# Minibinder design against a DUF3846 domain

A tryptophan in a short stretch of helix is the most distinctive residue of this site, which otherwise consists mostly of strands and loops. The target was a DUF3846 domain-containing protein from Oscillospiraceae, possibly one domain of a longer chain, and the binder was a 74-residue minibinder. All structures and binding outcomes here were computed, and none was measured in the lab.

Target sequence: MSQWKITKLVLSLRRENKRPGETASIHQTYKEAEITPALLEDMRSLLLQGKITRVEIDNETEYIGMSIFIEGQKSQIGIVDEMNEVVYYYSNGSQSQKPVDIGSSTFEEWMICNQPETMLSILSKFIESGERLDTVLWESEEV

Starting binder sequence: MKKEKFKFRLTSPKNGKEYLVEIIIRSNNKKRRFVRARIYNLEEGEYYSLSIPYPRSREEAIEAAFKLILDFIQ

Backbone model:
């Protein structure tokens, strides 16, 4: 019986003391063997400190992944199921299509999570089981 | 649904590593756009997938894809 596990993690960290010509973020990629409970706790600490601008998490066996864009208290969360060609987006329920920027990306306001603890709960549920947190709203779209 | 795919090779000026980049833009029946960028590290055989929902326009989708790619490969 197969079990859910993440096989790749990409963390994008805000660059400290950015020099002219440097990118805003530094990217760190971790393979399955490097994704330990200690790494995940470090990631949680960095998220709470506001040092992470993006998280990409993949289960490469099931072809399901999560992407989170983060700036300040705002985040946008998506889960891509490549085999079924579906994307699930966190929804705050507002149905507002007003543009909201997170870093260099632009999203619609209804997609924005304004509660960091909610974002962390969604992330934890996905890491544990690959499931969407069922206490929040999700919108699905074919892709 | 419409799908566009672009492939090109990039060499990072900072570290000299070569990447094969694939940008996929899909427009669904709600006129929203989905961008997926796949960035392959040709030397290690590893890749990354970056996804952006772009419900506003095709031009915004392309611009966002390039911004993400440039931010990532540096």

Each variant was made from the baseline, meaning the best design up to that point, and compared with it. Mutations always refer to the binder. The starting design could not be placed on the target with confidence.

## N28Y

Under N28Y, the interface with the target was predicted to become weaker. The mutation put an aromatic ring in place of a small amide on the binder's second strand. Neither design had a reliable binding mode, so contacts could not explain the difference. The start remained the baseline.

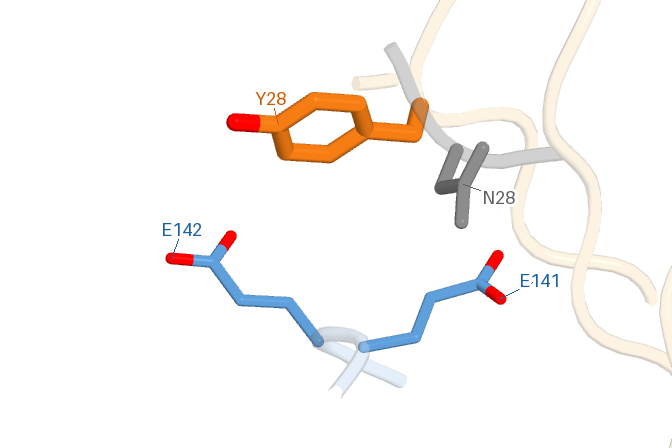
N28Y near target E141 and E142, with the old side chain in gray, the new one in orange and target residues in blue. Throughout, dashed lines are the polar contacts of just the one model drawn; the text counts only contacts that most of the models share.

## Y47E and Y48A

The predicted outcome of Y47E and Y48A was a less stable complex. Neighboring rings on the fourth strand gave way to an acid and a methyl group. The binder still had no dependable placement from which to read a cause, and both mutations were dropped.

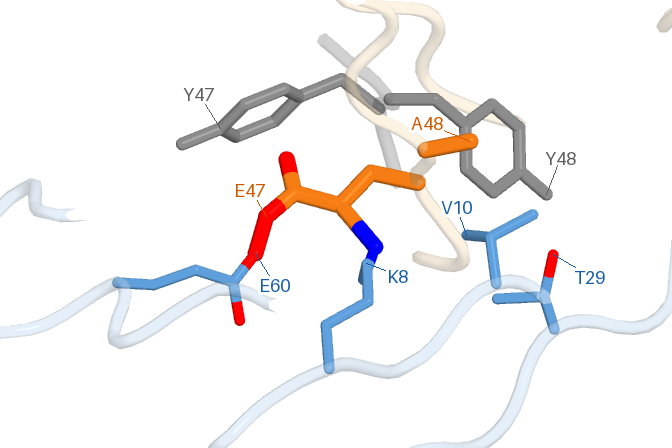
Y47E and Y48A with target K8, V10, T29 and E60.

## M1N, N28T, P53L and P55Y

With M1N, N28T, P53L and P55Y, predicted binding improved relative to the baseline. A defined interface appeared. Binder T28 hydrogen-bonded to target E141 and rested against E141 and V143, while the binder's N1 only grazed E142. On the fourth strand, L53 lay against target S67 and G78 and made a backbone hydrogen bond to Y89, and Y55 hydrogen-bonded to S105.

Proline lacks a backbone NH, so removing the prolines may have made this strand a better partner, though no mutation was tested separately. All four were carried forward.

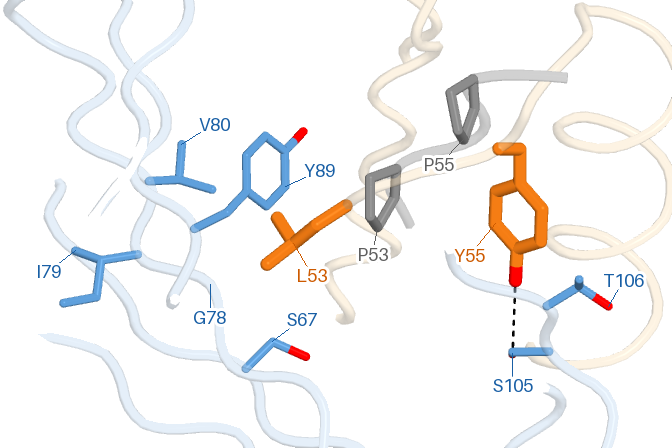
P53L and P55Y with target S67, G78, V80, Y89 and S105.

## R32H, Y47R and Y48W

Under R32H, Y47R and Y48W, the modelled interface became stronger. Where Y48 had touched target T29, the larger W48 covered K8, V10 and T29. R47 kept the backbone hydrogen bond to target K8. H32 gave up the arginine's salt bridge to target E141, but binder R33 formed one instead.

The binder also shifted: its E46 reached target K8 and K31, and its L53 lost the contacts with S67, G78 and Y89. Broader coverage by the indole was a plausible contributor, but it was not isolated. This variant became the baseline.

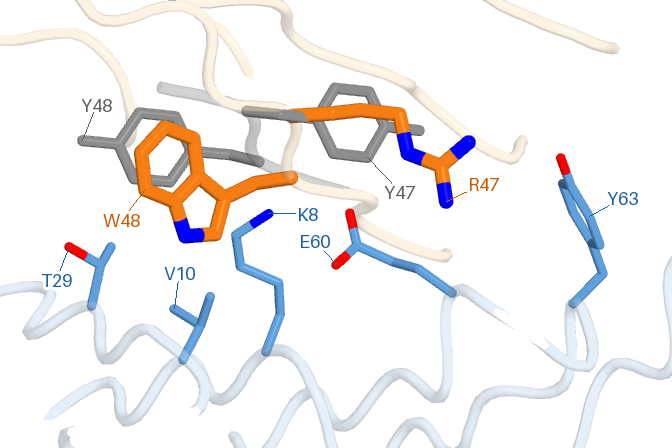
Y48W and Y47R with target K8, V10, T29 and E60.

## R47Y, L50F and F72L

Together, R47Y, L50F and F72L were predicted to destabilize the complex. Y47 retained the backbone bond to target K8 and added contact with E60, and position 50 moved from target E56 to R54. In the binder's helix, F72 had nestled against target V10, H27 and T29, whereas L72 only brushed H27, R54 and E56.

Binder W48 also lost target T29, and R26 lost V143. Poorer packing around T29 may have outweighed the new contacts. The set was discarded.

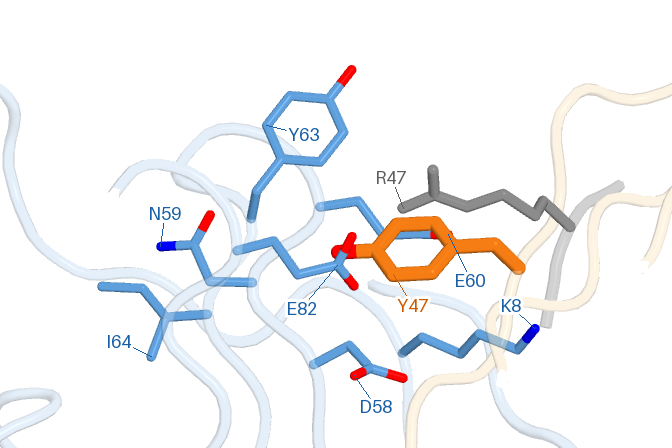
R47Y with target K8, D58, E60 and Y63.

## N1Q, R26L, E46I and L68V

For N1Q, R26L, E46I and L68V, the computed binding call was much weaker than the baseline. The binder no longer settled in a reliable position. E46 had formed salt bridges with target K8 and K31, R26 had hydrogen-bonded to the backbone of V143, L68 had leaned on R54, and N1 had made little contact. Leucine and isoleucine cannot replace those polar interactions, a likely cost, although the blame could not be divided. None was kept.

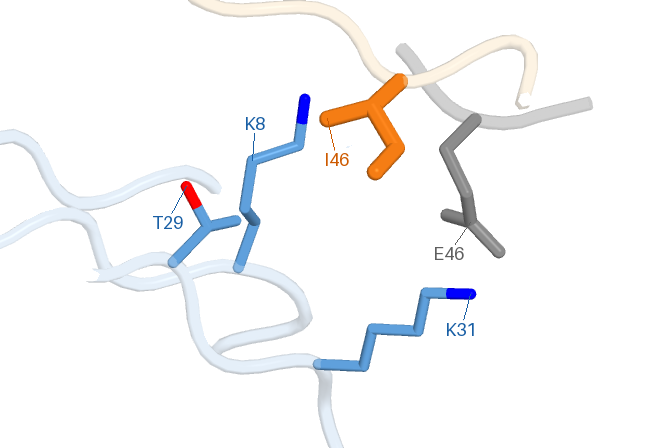
E46I with target K8, T29 and K31.

## K31R, R36E and L68F

Under K31R, R36E and L68F, the interface was expected to become far weaker. Again no dependable binding mode remained. Binder K31 had paired with target E108, R36 with D58 and E82, and L68 had contacted R54. R36E was the natural suspect because it pointed an acid at acids, but it was not tested alone. The baseline stood.

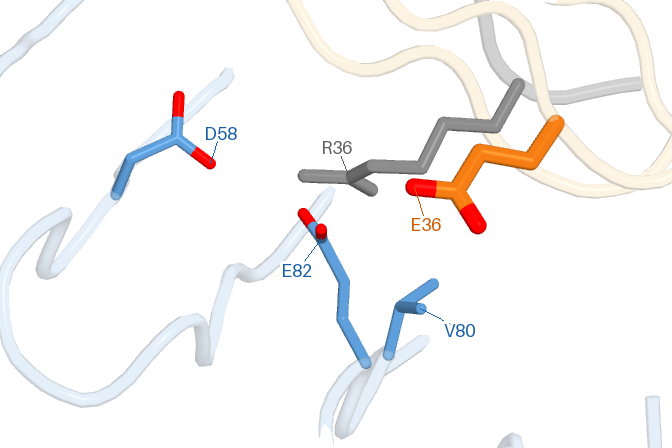
R36E with target D58, V80 and E82.

## R26F, R33P, R36E and F72Y

The modelled outcome of R26F, R33P, R36E and F72Y was a greatly destabilized complex. Its geometry became uncertain. The variant removed the arginines that had engaged target V143, E141, D58 and E82, put a proline into the third strand, and added a hydroxyl to the ring lying against V10, H27 and T29. Any of these could have hurt, and all were dropped.

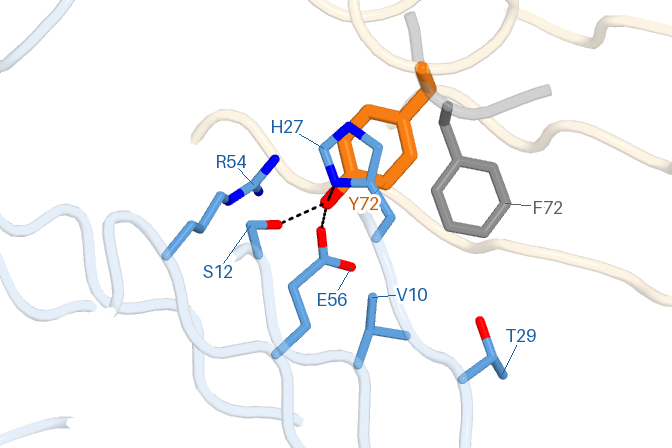
F72Y with target V10, H27, T29, R54 and E56.

## L50F

With L50F alone, predicted binding improved over the baseline. Leucine had contacted target E56, and phenylalanine kept that contact while reaching V10. The ring probably filled more of the nonpolar surface beside binder W48.

Elsewhere, binder H32 met target E141, W48 met K31, and S51 gained a backbone hydrogen bond to S67. The R33 salt bridge to target E141 and the L53 contact with F107 were lost. L50F was carried forward, which suggested that its companions, R47Y and F72L, had caused the earlier setback.

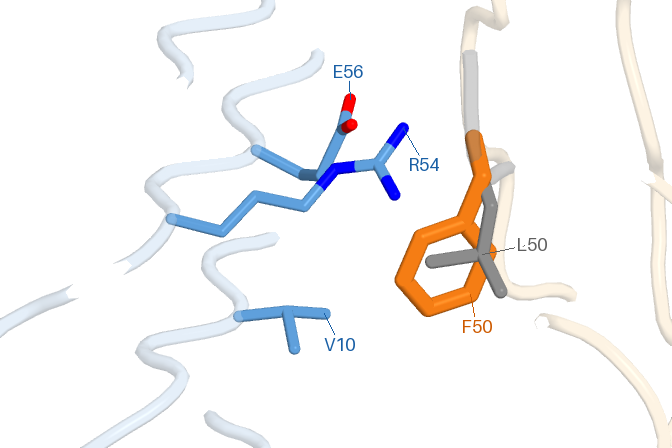
L50F with target V10, R54 and E56.

## S27L

Under S27L, the predicted interface became stronger. Neither side chain at this second-strand position made lasting contact with the target. Nearby, however, binder N29 began to pack against target E142 and hydrogen-bond to its backbone. Binder L53 lost contact with G78 and a backbone bond to Y89, and Y54 lost F107.

The benefit was presumably indirect, perhaps from leucine steadying the strand that leads into the N29 loop. S27L joined the baseline.

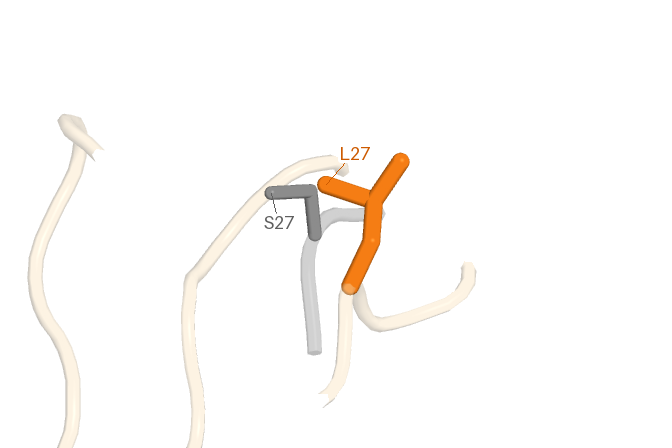
S27L, with no target residue close enough to be drawn.

## S49P

S49P was predicted to destabilize the complex severely. Serine had only skimmed target E56 and D58, and proline packed against K8. Although binder L53 regained its backbone bond to Y89, N29 lost its hydrogen bonds to E142 and R36 lost its salt bridge to D58. A proline in the middle of the fourth strand probably distorted the backbone that positioned these groups. It was not kept.

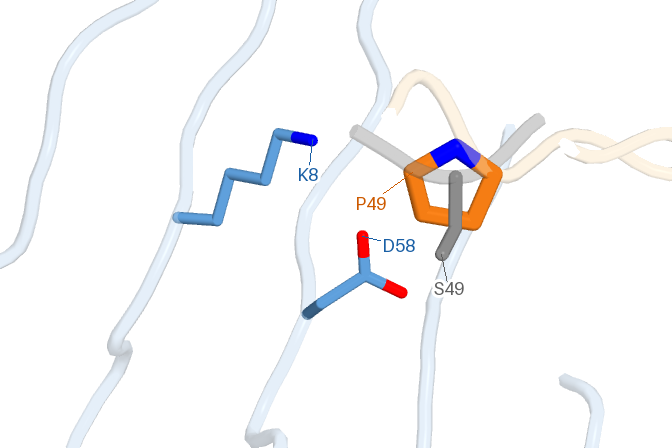
S49P with target K8 and D58.

## R38T and D71S

For R38T and D71S, the computed binding call was weaker than the baseline. R38 had formed a salt bridge with target E82, whereas threonine made no lasting contact. S71 preserved the hydrogen bond to target H27 but lost the aspartate's hold on T23, and binder F34 lost V87. Both shorter side chains seemed to lack the necessary reach, and the pair was discarded.

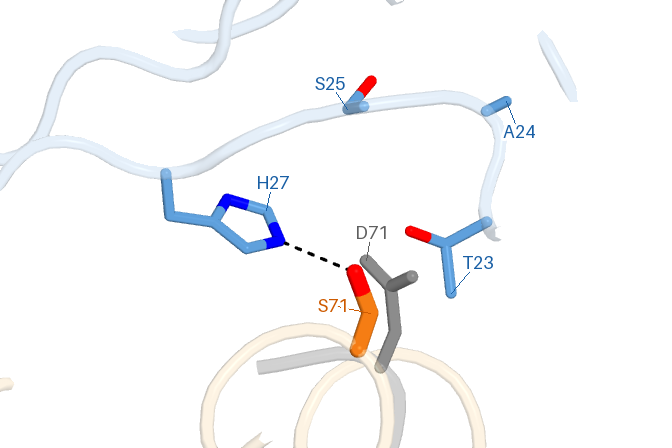
D71S with target T23, S25 and H27.

## F34V

Under F34V, the modelled interface became far weaker. From the third strand, F34 had covered a nonpolar patch formed by target V80, V87 and V143. With valine there, the binder could not be placed reliably. The smaller side chain was probably unable to span the patch, so hydrophobicity alone did not appear to be enough. F34 stayed.

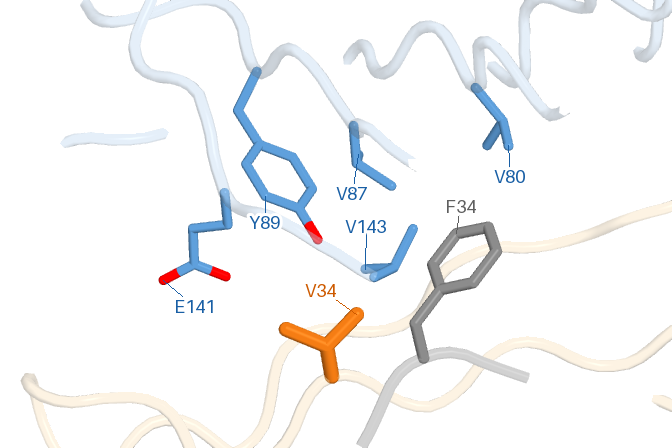
F34V with target V80, V87 and V143.

## W48Q and F72T

The predicted outcome of W48Q and F72T was a much less stable complex. W48 had spread across target K8, V10, T29, Y30 and K31, but glutamine retained only V10. F72 had lain against H27 and T29, while threonine hardly reached H27. Binder N29 also let go of E142, though L53 gained F107. Swapping both rings for smaller polar groups likely left this face of the target poorly covered. Neither mutation was kept.

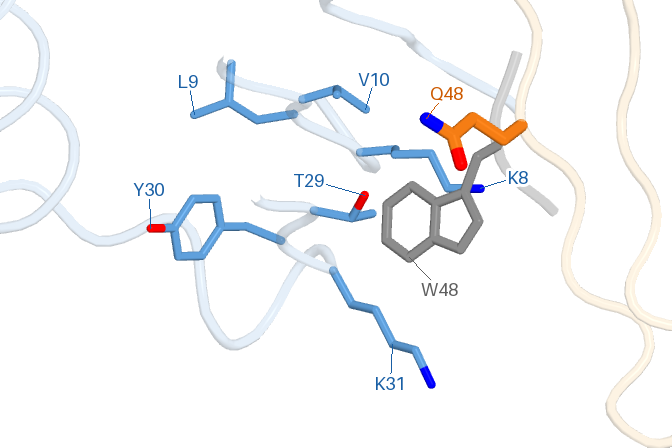
W48Q with target K8, V10, T29, Y30 and K31.

## I52L and R56K

With I52L and R56K, predicted binding improved relative to the baseline. Position 52 made only glancing contact with target R54 before and after. In the loop following the fourth strand, K56 formed a salt bridge with target E108, where arginine had found no steady partner. Binder T28 gained V143, and L53 gained V87 as F34 lost it.

The charge at 56 was unchanged, so lysine may simply have fitted the geometry better, but a contribution from I52L could not be excluded. Both were carried forward.

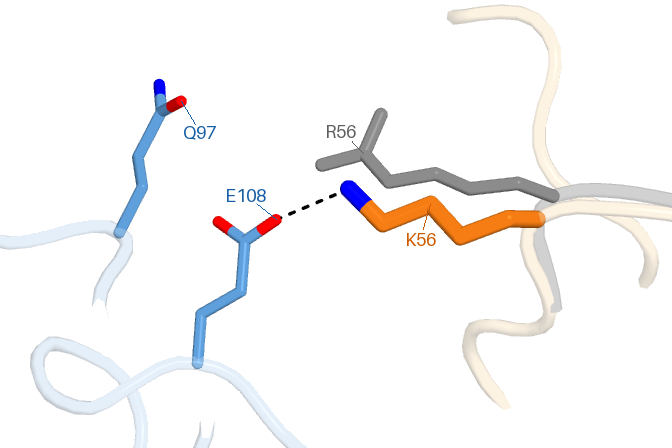
R56K with target Q97 and E108.

## F72Y

Under F72Y alone, the interface was predicted to become far weaker. F72 had packed against target H27 and T29, and with tyrosine no reliable binding mode remained. The added hydroxyl may have been crowded or buried without a partner. With the earlier leucine and threonine variants, this suggested a close fit for an unsubstituted ring. F72 was retained.

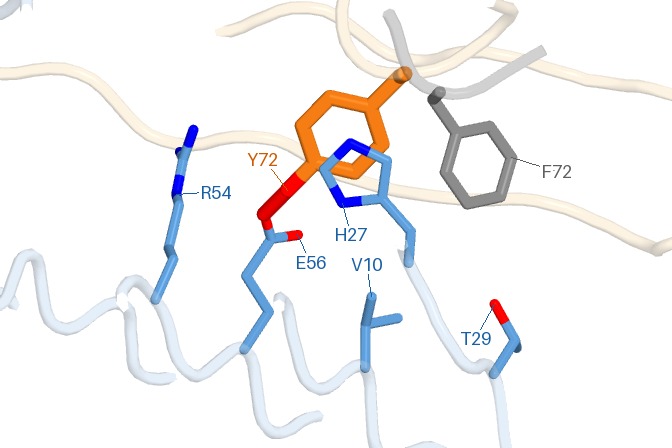
F72Y with target V10, H27, T29, R54 and E56.

## L53E

L53E was computed to destabilize the complex sharply. Leucine had rested on target V87 and Y89, and the glutamate variant had no trustworthy placement. Burying a carboxylate against nonpolar side chains costs it its surrounding water, which likely explained the result. The baseline kept L53.

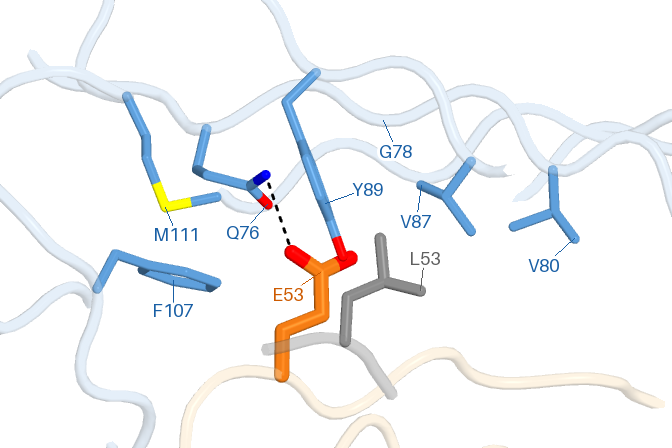
L53E with target V80, V87, Y89 and F107.

## N1G and S49P

For N1G and S49P, the predicted binding call was far weaker than the baseline. The binder's position became uncertain. Its N1 had made no lasting contact and its S49 had only skimmed target E56 and D58. Since S49P had already done badly alone, disruption of the strand was the likelier cause. Both were dropped.

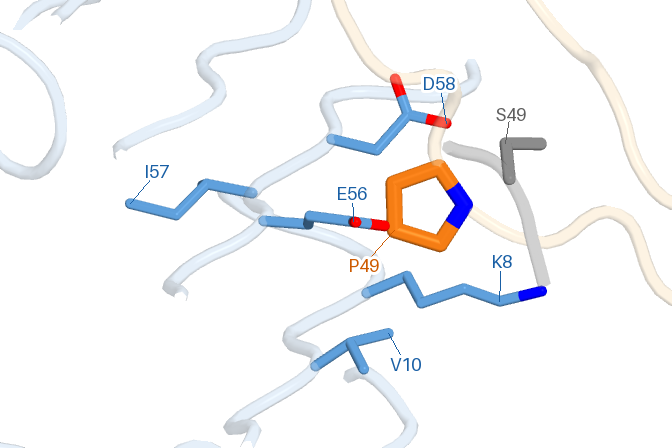
S49P with target K8, V10, E56 and D58.

## R38Y

Under R38Y, the modelled interface became neither clearly stronger nor weaker. A hydrogen bond to target E82 replaced the salt bridge. Given that the shorter threonine had lost this contact, reaching E82 with a donor may have mattered more than carrying a charge. The baseline kept R38.

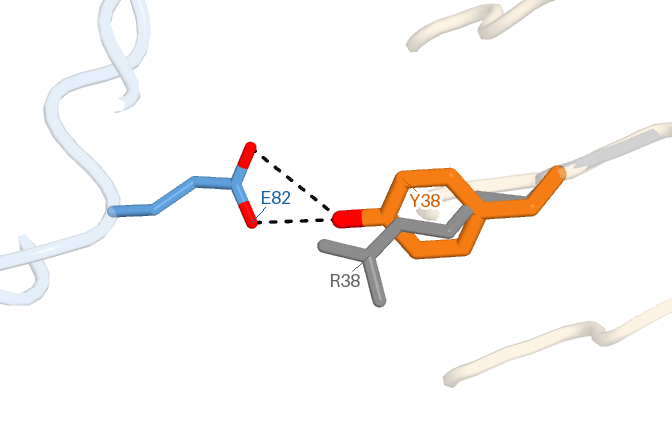
R38Y with target E82.

## The best design

The best design was the I52L and R56K variant, which also carried M1N, S27L, N28T, R32H, Y47R, Y48W, L50F, P53L and P55Y. It was predicted to bind far better than the start, with a confidently modelled interface.

Final binder sequence: NKKEKFKFRLTSPKNGKEYLVEIIIRLTNKKHRFVRARIYNLEEGERWSFSLLYYKSREEAIEAAFKLILDFIQ

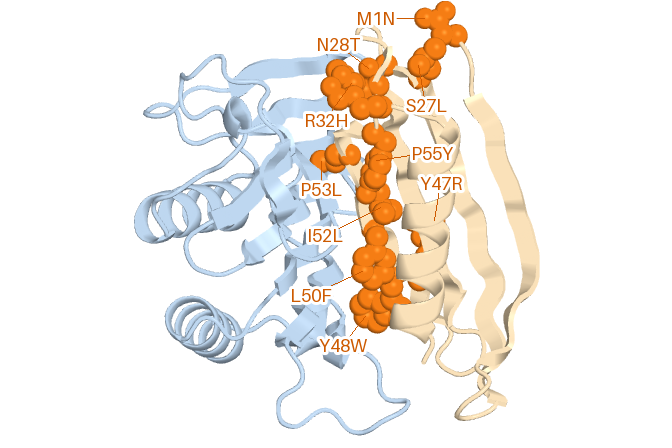
The final complex, with the target in pale blue, the binder in pale orange and side chains that differ from the start as orange spheres.

## What the target wants from a binder

The predictions favored large rings over the target's strands: binder W48 across K8, V10 and T29 to K31, F50 on V10, R54 and E56, and F72 against H27 and T29. A second nonpolar area took binder F34 on V80 and V143, and L53 on V87 and Y89. Beside it, binder Y54 met target Y89, E108, M111 and the tryptophan, W110, although that position was never varied.

Around these areas, the favored design matched the target's charges. Binder R26 faced E85, R36 faced D58 and E82, R47 faced E60, K56 faced E108, and E46 faced K8 and K31. Position 38 accepted either arginine or tyrosine as a long donor to E82. Binder D71 held target T23 and H27, while T28, N29, K30 and H32 engaged the C-terminal stretch from S140 to V143. Support for most of these pairings came from contacts or combined mutations.

The clearest predicted liabilities, each shown by a single mutation, were valine at 34, proline at 49, glutamate at 53 and tyrosine at 72. Combined mutations also argued, less directly, against shrinking W48, reversing the charge at 36 or removing it at 46. Overall, the predictions favored closely fitting hydrophobic side chains, complementary polar groups around them, and a fourth strand free of proline and able to make backbone hydrogen bonds.